Student: The target is a bacterial GrpB-like predicted nucleotidyltransferase of the UPF0157 family.

Target sequence: MDDTITIVDYNPDWVILFEKERILLKTIFEDFIDIQHIGSTSIYGLEAKPIIDIMLGVSERTLVDKKQINMLELNGYKYRGEAGIPNRQFFRKGMPRTHHLHVVKYKSDFWLEHLLFRNYLRAFPKVAEEYGRLKKRLVLKYSDDRGKYTKGKGPFINEVLEKAEMWMKERGDVTVQ

Starting minibinder: MSPFGDYSKAELRALFARLRRNIRRRRRLLRDSDSDSSSSSLYLGADSDDAASIFAYFEYAFD

Backbone model:
Amino acid sequence: MDDTITIVDYNPDWVILFEKERILLKTIFEDFIDIQHIGSTSIYGLEAKPIIDIMLGVSERTLVDKKQINMLELNGYKYRGEAGIPNRQFFRKGMPRTHHLHVVKYKSDFWLEHLLFRNYLRAFPKVAEEYGRLKKRLVLKYSDDRGKYTKGKGPFINEVLEKAEMWMKERGDVTVQ
Amino acid sequence: MSPFGDYSKAELRALFARLRRNIRRRRRLLRDSDSDSSSSSLYLGADSDDAASIFAYFEYAFD
């Protein structure tokens, strides 16, 4: 697999690619609760790896069954299991990769945190611009070191999640204690 | 912000309490791993589930 990290300018076609894939996924997961476009490609104007991240929420503890895995594989997905994130089933599509599918329990920590991050950056374009600049700096500094690139994003992501919680409480969308 | 509109007060309170704990834990793990400059921990899957989880968490889900 190519370990080179590539960040490209925002492409408005990413929304179209997500919607096309959402239609496919609806035929495979007939009892899903929700399907969301997440990650940097879901945020207008943000530089990103050109890989569509899709989060699919289900109510079931097993998350995926054998029929769903087989149908995903017939449609170009490769099953990767949990791939380091407990209680998240991971699939990759494309060579080179074009889509990531994350199947999780609806309203799980994974579900909440990814929607908070996305929604905060959508609401605060200057913060999204800061993230784009951070990723470009990290690529220049750690182009051959995916581990250092990935760790370098961590503090920013945690800070955004912390601010997103405060923002949600201030708006009254989330009642405080 | 429709994705959060069907959460109850109790659900959100519990989720945000866990979010704060998760952030604190991830910050500790990032500090503890700063001397490890190689990607070998991702490669080898790290010696513990916590280490593997933290790097996978940042690698795909937010990029």

Tutor: All structures and outcomes here are computed from modelled interfaces, not measured.

Student: Briefly, what do Tyr7Lys + Leu12Ile + Phe16Tyr in the binder do to binding?

Tutor: They are predicted to impair it. In the first helix, Tyr16 hydrogen-bonds to the backbone of target Lys169 but leaves Leu112 and Leu116, where Phe16 rests. Ile12 keeps target Val174, while Lys7, in the opening loop, only grazes target Lys107. Poorer packing may be responsible, though no mutation is isolated. The start remains the parent.

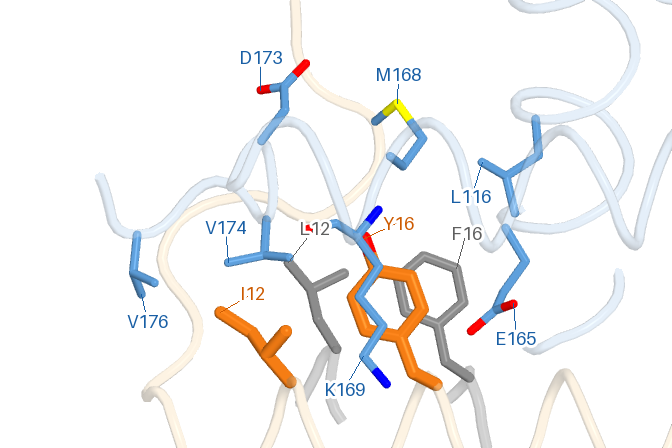
Phe16Tyr and Leu12Ile near target Leu116, Lys169 and Val174, with old side chains gray, new ones orange and target residues blue. Here and below, any dashes link polar atoms that lie close in one sampled model; the text counts only contacts that most of the models share.

Student: If Pro3Asp goes in, is the complex more or less stable?

Tutor: More stable, by prediction. The loop proline only brushes the target, whereas aspartate forms a salt bridge with target Arg118 and hydrogen-bonds to Gln36 and Asn119. A carboxylate seems well matched to this polar, positively charged spot. This design becomes the parent.

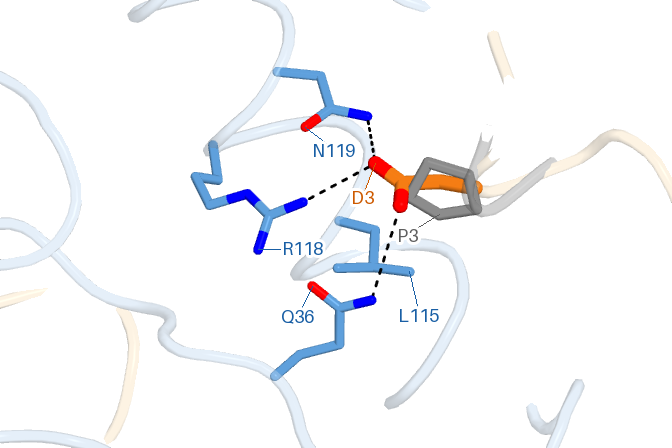
Pro3Asp beside target Gln36, Arg118 and Asn119.

Student: How's binding affected by Lys9Met + Ala56Asp + Phe58Tyr?

Tutor: It isn't, really, in the model. Met9 settles against target Val174 and Thr175, and in the second helix Asp56 keeps alanine's contacts with target Gly84 and Ile85. Tyr58 adds a hydrogen bond to target Asn158 while binder Arg26 loses its own, perhaps an even trade. The parent stays.

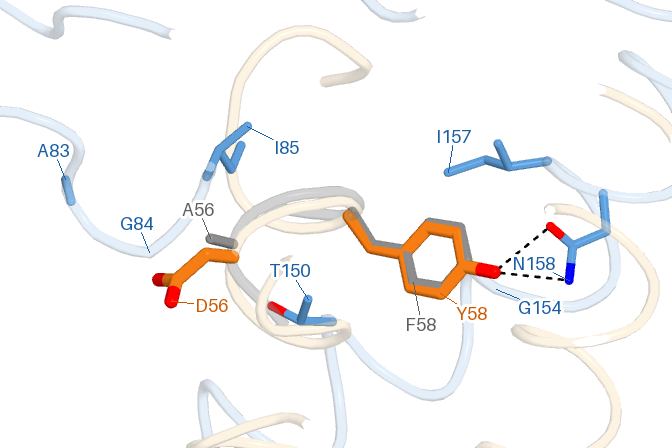
Phe58Tyr and Ala56Asp with target Gly84, Ile85, Ile157 and Asn158.

Student: Characterise the outcome of Phe4Met + Tyr7Met + Ser39Asn.

Tutor: Impaired binding is predicted, so they are dropped. Phe4 lies on a hydrophobic patch of target Leu112, Leu115, Leu116 and Met168; methionine misses Leu115. Met7 still meets target Lys107, and loop position 39 makes no lasting contact either way. Binder Asp6 also lets go of target Tyr106, so the aromatic rings may help seat this loop.

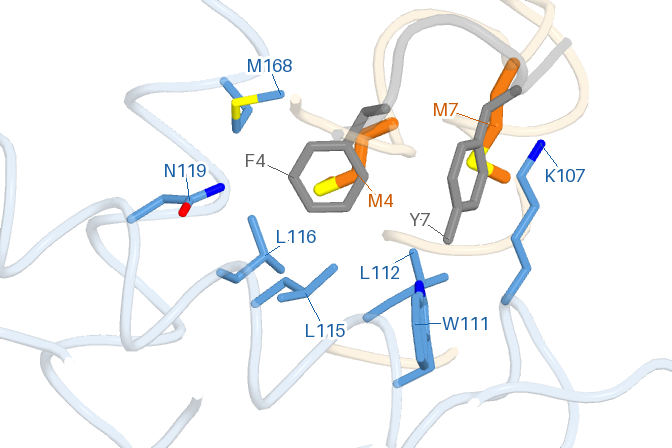
Phe4Met and Tyr7Met with target Lys107, Leu112, Leu115 and Met168.

Student: What do Phe16Trp + Leu19Ile + Arg20Glu do to binding?

Tutor: They are expected to impair it. Trp16 trades target Leu112 for Lys169, and Ile19 loses leucine's packing against target Glu113 and Leu161. Glu20 pairs with target Lys169, but puts a negative charge beside Glu165, formerly arginine's salt-bridge partner. Binder Asp3 loses its polar contacts too. Any of these could contribute, and the parent stays.

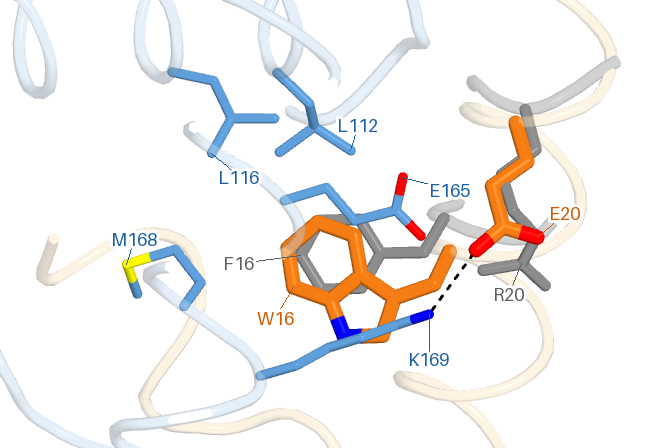
Phe16Trp and Arg20Glu near target Leu112, Glu165 and Lys169.

Student: With Lys9Glu + Phe16Leu + Ala61Ser, is the complex more or less stable?

Tutor: About equally stable in the model, leaving the parent in place. Lys9 hardly reaches the target, so Glu9 has little to lose. Leu16 gives up target Leu112 and Leu116, while Ser61, in the tail, hydrogen-bonds to target His114. Either that compensates, or those Phe16 contacts are dispensable.

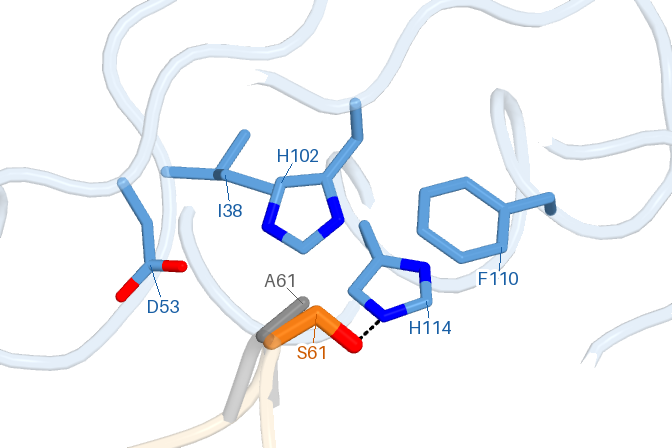
Ala61Ser beside target His102 and His114.

Student: How's binding affected by Lys9Pro + Tyr60Asp + Asp63Ser?

Tutor: Hardly at all, by prediction. Pro9 stays peripheral. At the binder's end, Ser63 gives up salt bridges to target Lys49, Lys135 and Lys153 but hydrogen-bonds to target Asp53. Asp60 keeps tyrosine's contact with target Phe90 and gains a salt bridge to Arg88. The exchanges may balance out, and none is kept.

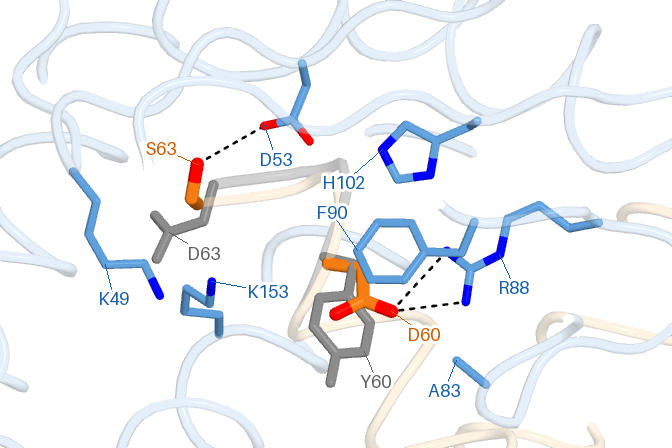
Asp63Ser and Tyr60Asp with target Lys49, Asp53, Arg88 and Lys153.

Student: Characterise the outcome of Met1Leu.

Tutor: Essentially unchanged predicted binding, so Met1 stays. Methionine lies against target Asn119, Trp167 and Arg171, while leucine finds no stable partner. A chain end is often mobile, which may make these contacts worth little.

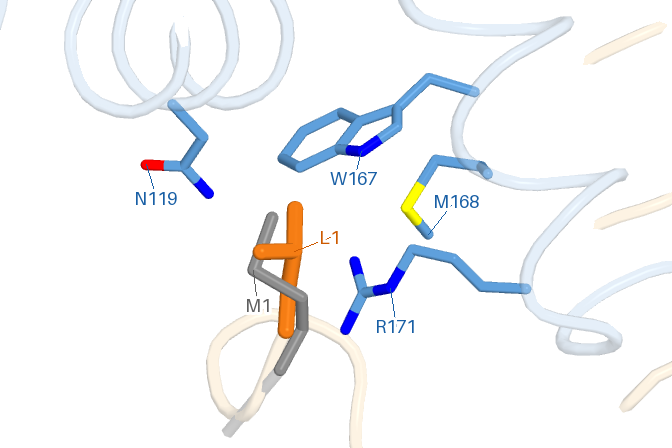
Met1Leu near target Asn119, Trp167 and Arg171.

Student: And Asp3Thr + Asp6Glu + Ala56Gly?

Tutor: They impair predicted binding and are discarded. Thr3 touches target Leu115 but loses the Arg118 salt bridge and the hydrogen bonds. Glu6 preserves aspartate's bonds to target Tyr106 and Lys107. Gly56 loses most of alanine's packing and may loosen its helix. The lost charge at position 3 is a likely contributor, given what Pro3Asp does alone.

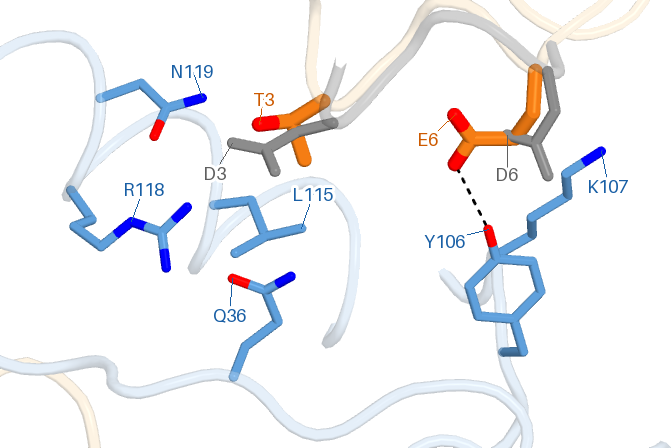
Asp3Thr and Asp6Glu with target Tyr106, Lys107, Leu115 and Arg118.

Student: If Ile23Val goes in, is the complex more or less stable?

Tutor: About equally stable, as modelled. One carbon shorter, valine loses target Leu161 but still reaches Asn158 and Glu162 from the first helix. That extra reach appears unimportant, and the parent stays.

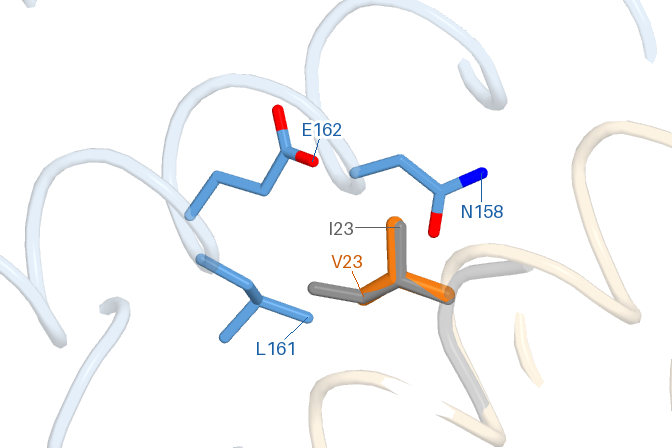
Ile23Val against target Asn158, Leu161 and Glu162.

Student: How's binding affected by Leu15Ser + Leu19Met + Ala61Gly?

Tutor: Positively, the model predicts. Met19 keeps leucine's contacts with target Glu113 and Leu161 and extends to Leu112 and Leu116. Ser15 still touches target Leu112. Gly61 sheds packing on target His102 and His114 but retains the backbone hydrogen bond to Gly39. A long, flexible methionine filling hydrophobic space is a plausible cause, though it isn't tested alone. All three pass into the new parent.

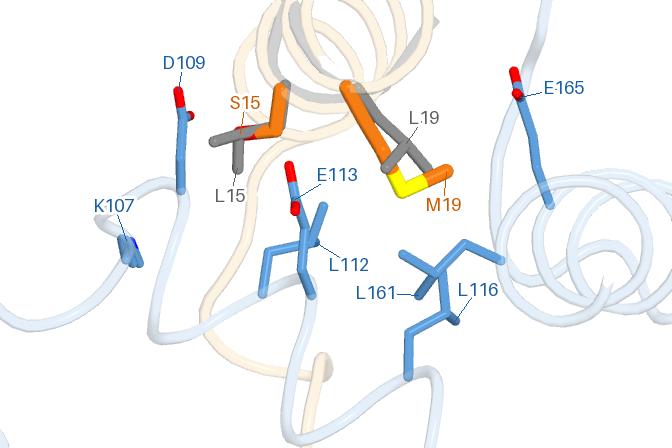
Leu19Met and Leu15Ser with target Leu112, Glu113, Leu116 and Leu161.

Student: Characterise the outcome of Ala52Arg.

Tutor: Binding is predicted to stay about the same. Alanine, in the second helix, has no persistent target contact, and arginine merely skims target Gly84, with no acidic partner. It isn't carried forward.

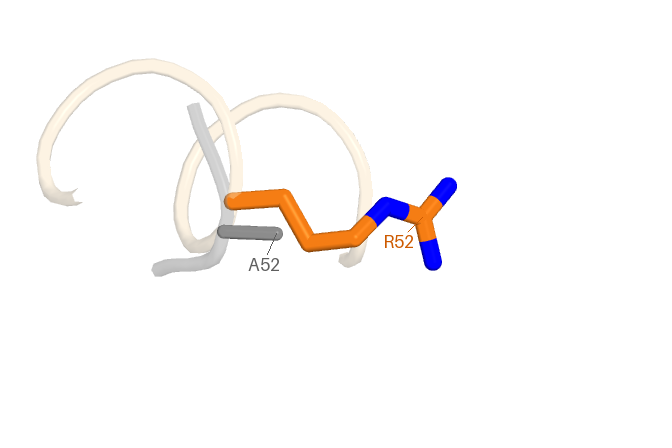
Ala52Arg, with no target residue near enough to draw.

Student: What does Met1Leu do on this parent?

Tutor: It has no real predicted effect, so the parent stands. Here methionine only grazes target Arg171 and Asp173, and leucine grazes Arg171, again suggesting that this end contributes little.

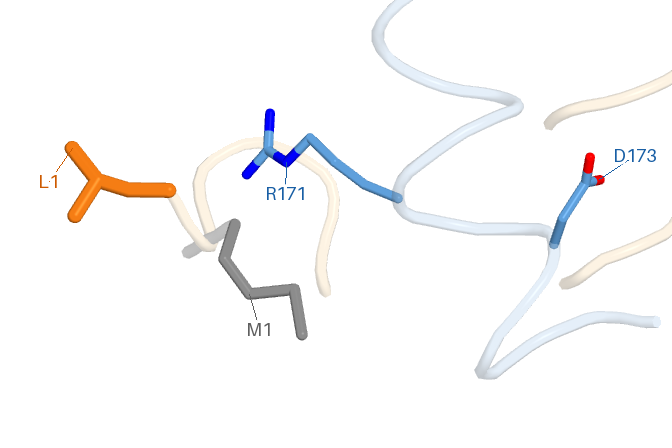
Met1Leu near target Arg171 and Asp173.

Student: With Phe62His, is the complex more or less stable?

Tutor: Less stable, by prediction. Phe62 sits against target His114, Phe117 and Ile157, with its backbone hydrogen-bonded to Ser40 and Tyr131. His62 holds none of these, the binder shifts position, and its Phe55 leaves target Arg146, Gly147 and Thr150. The smaller, more polar ring probably cannot anchor the tail in this largely hydrophobic site. Phe62 stays.

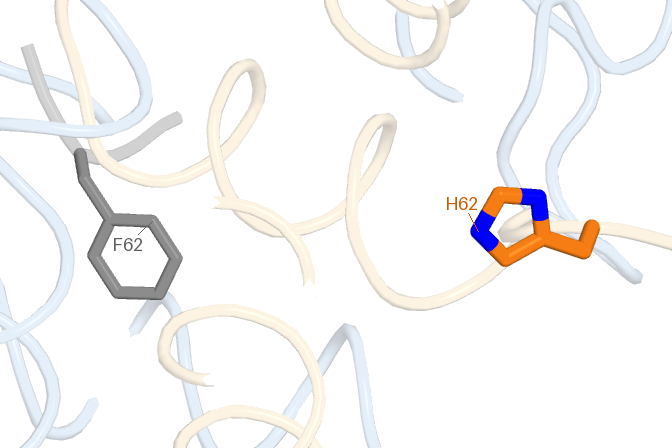
Phe62His, with the old binder laid onto the new pose and no target residue near enough to draw.

Student: How's binding affected by Phe16Leu + Ile23Val + Phe55Met?

Tutor: Very little, in the model, and the parent is retained. Leu16 keeps only target Glu165 from phenylalanine's broad footprint. Val23 trades target Glu162 for Leu161, and Met55 trades target Arg146 for Lys151. The contacts don't explain why losing so much at position 16 costs so little.

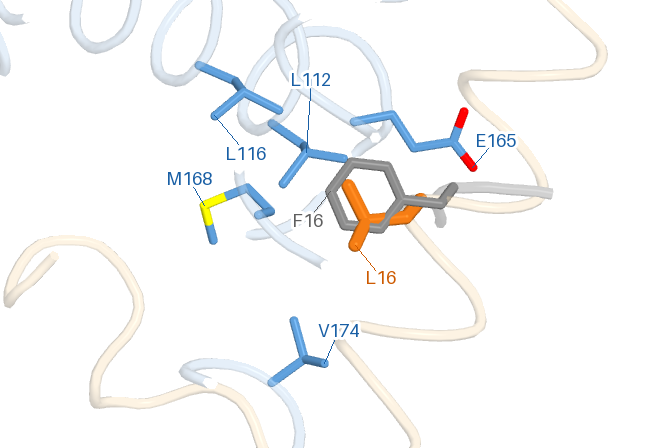
Phe16Leu with target Leu112, Leu116, Glu165 and Met168.

Student: Characterise the outcome of Asp3Pro + Phe4Ile + Phe62Ile.

Tutor: Impaired binding is predicted. Pro3 forfeits the bonds to target Arg118 and Asn119, and Ile4 loses target Leu112 and Leu116. Ile62 keeps phenylalanine's packing partners but not its backbone hydrogen bonds. Reversing the favorable Pro3Asp probably contributes, though the separate effects are unknown. The parent stays.

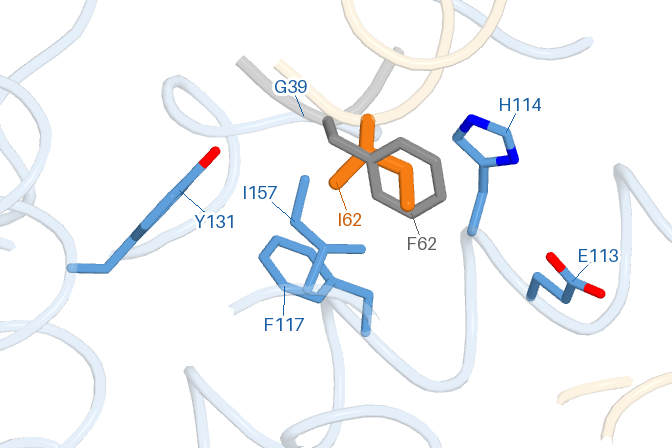
Phe62Ile among target His114, Phe117, Tyr131 and Ile157.

Student: Which design is best overall?

Tutor: The one carrying Pro3Asp + Leu15Ser + Leu19Met + Ala61Gly. It is predicted to bind better than the start, with a confidently modelled interface.

Final sequence: MSDFGDYSKAELRASFARMRRNIRRRRRLLRDSDSDSSSSSLYLGADSDDAASIFAYFEYGFD

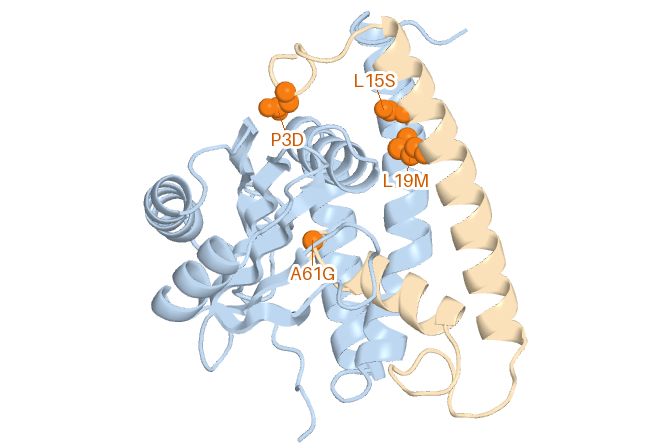
The final complex, with the target pale blue, the binder pale orange and side chains that differ from the start as orange spheres.

Student: What does this target want from a binder?

Tutor: The predictions favor aspartate at binder position 3, facing target Arg118 and Asn119, and phenylalanine at 62, against target His114, Phe117 and Ile157. Single mutations support both. With less certainty, they favor hydrophobic cover of target Leu112 and Leu116 by Phe4 and Met19, the latter tested together with small residues at 15 and 61.

In the best model, binder Arg18, Arg20, Arg26 and Arg27 pair with target Asp109, Glu165, Glu113 and Glu162, while the tail's Glu59 and Asp63 meet basic residues, although these pairs are not tested singly. Positions 1, 9, 23 and 52 appear tolerant of the changes tried, and 16 accepts leucine.

The predictions argue against histidine at 62 and against removing the charge at 3. More tentatively, since these come only in combinations, they disfavor replacing Phe4, putting tyrosine or tryptophan at 16, and placing an acid at 20 beside target Glu165.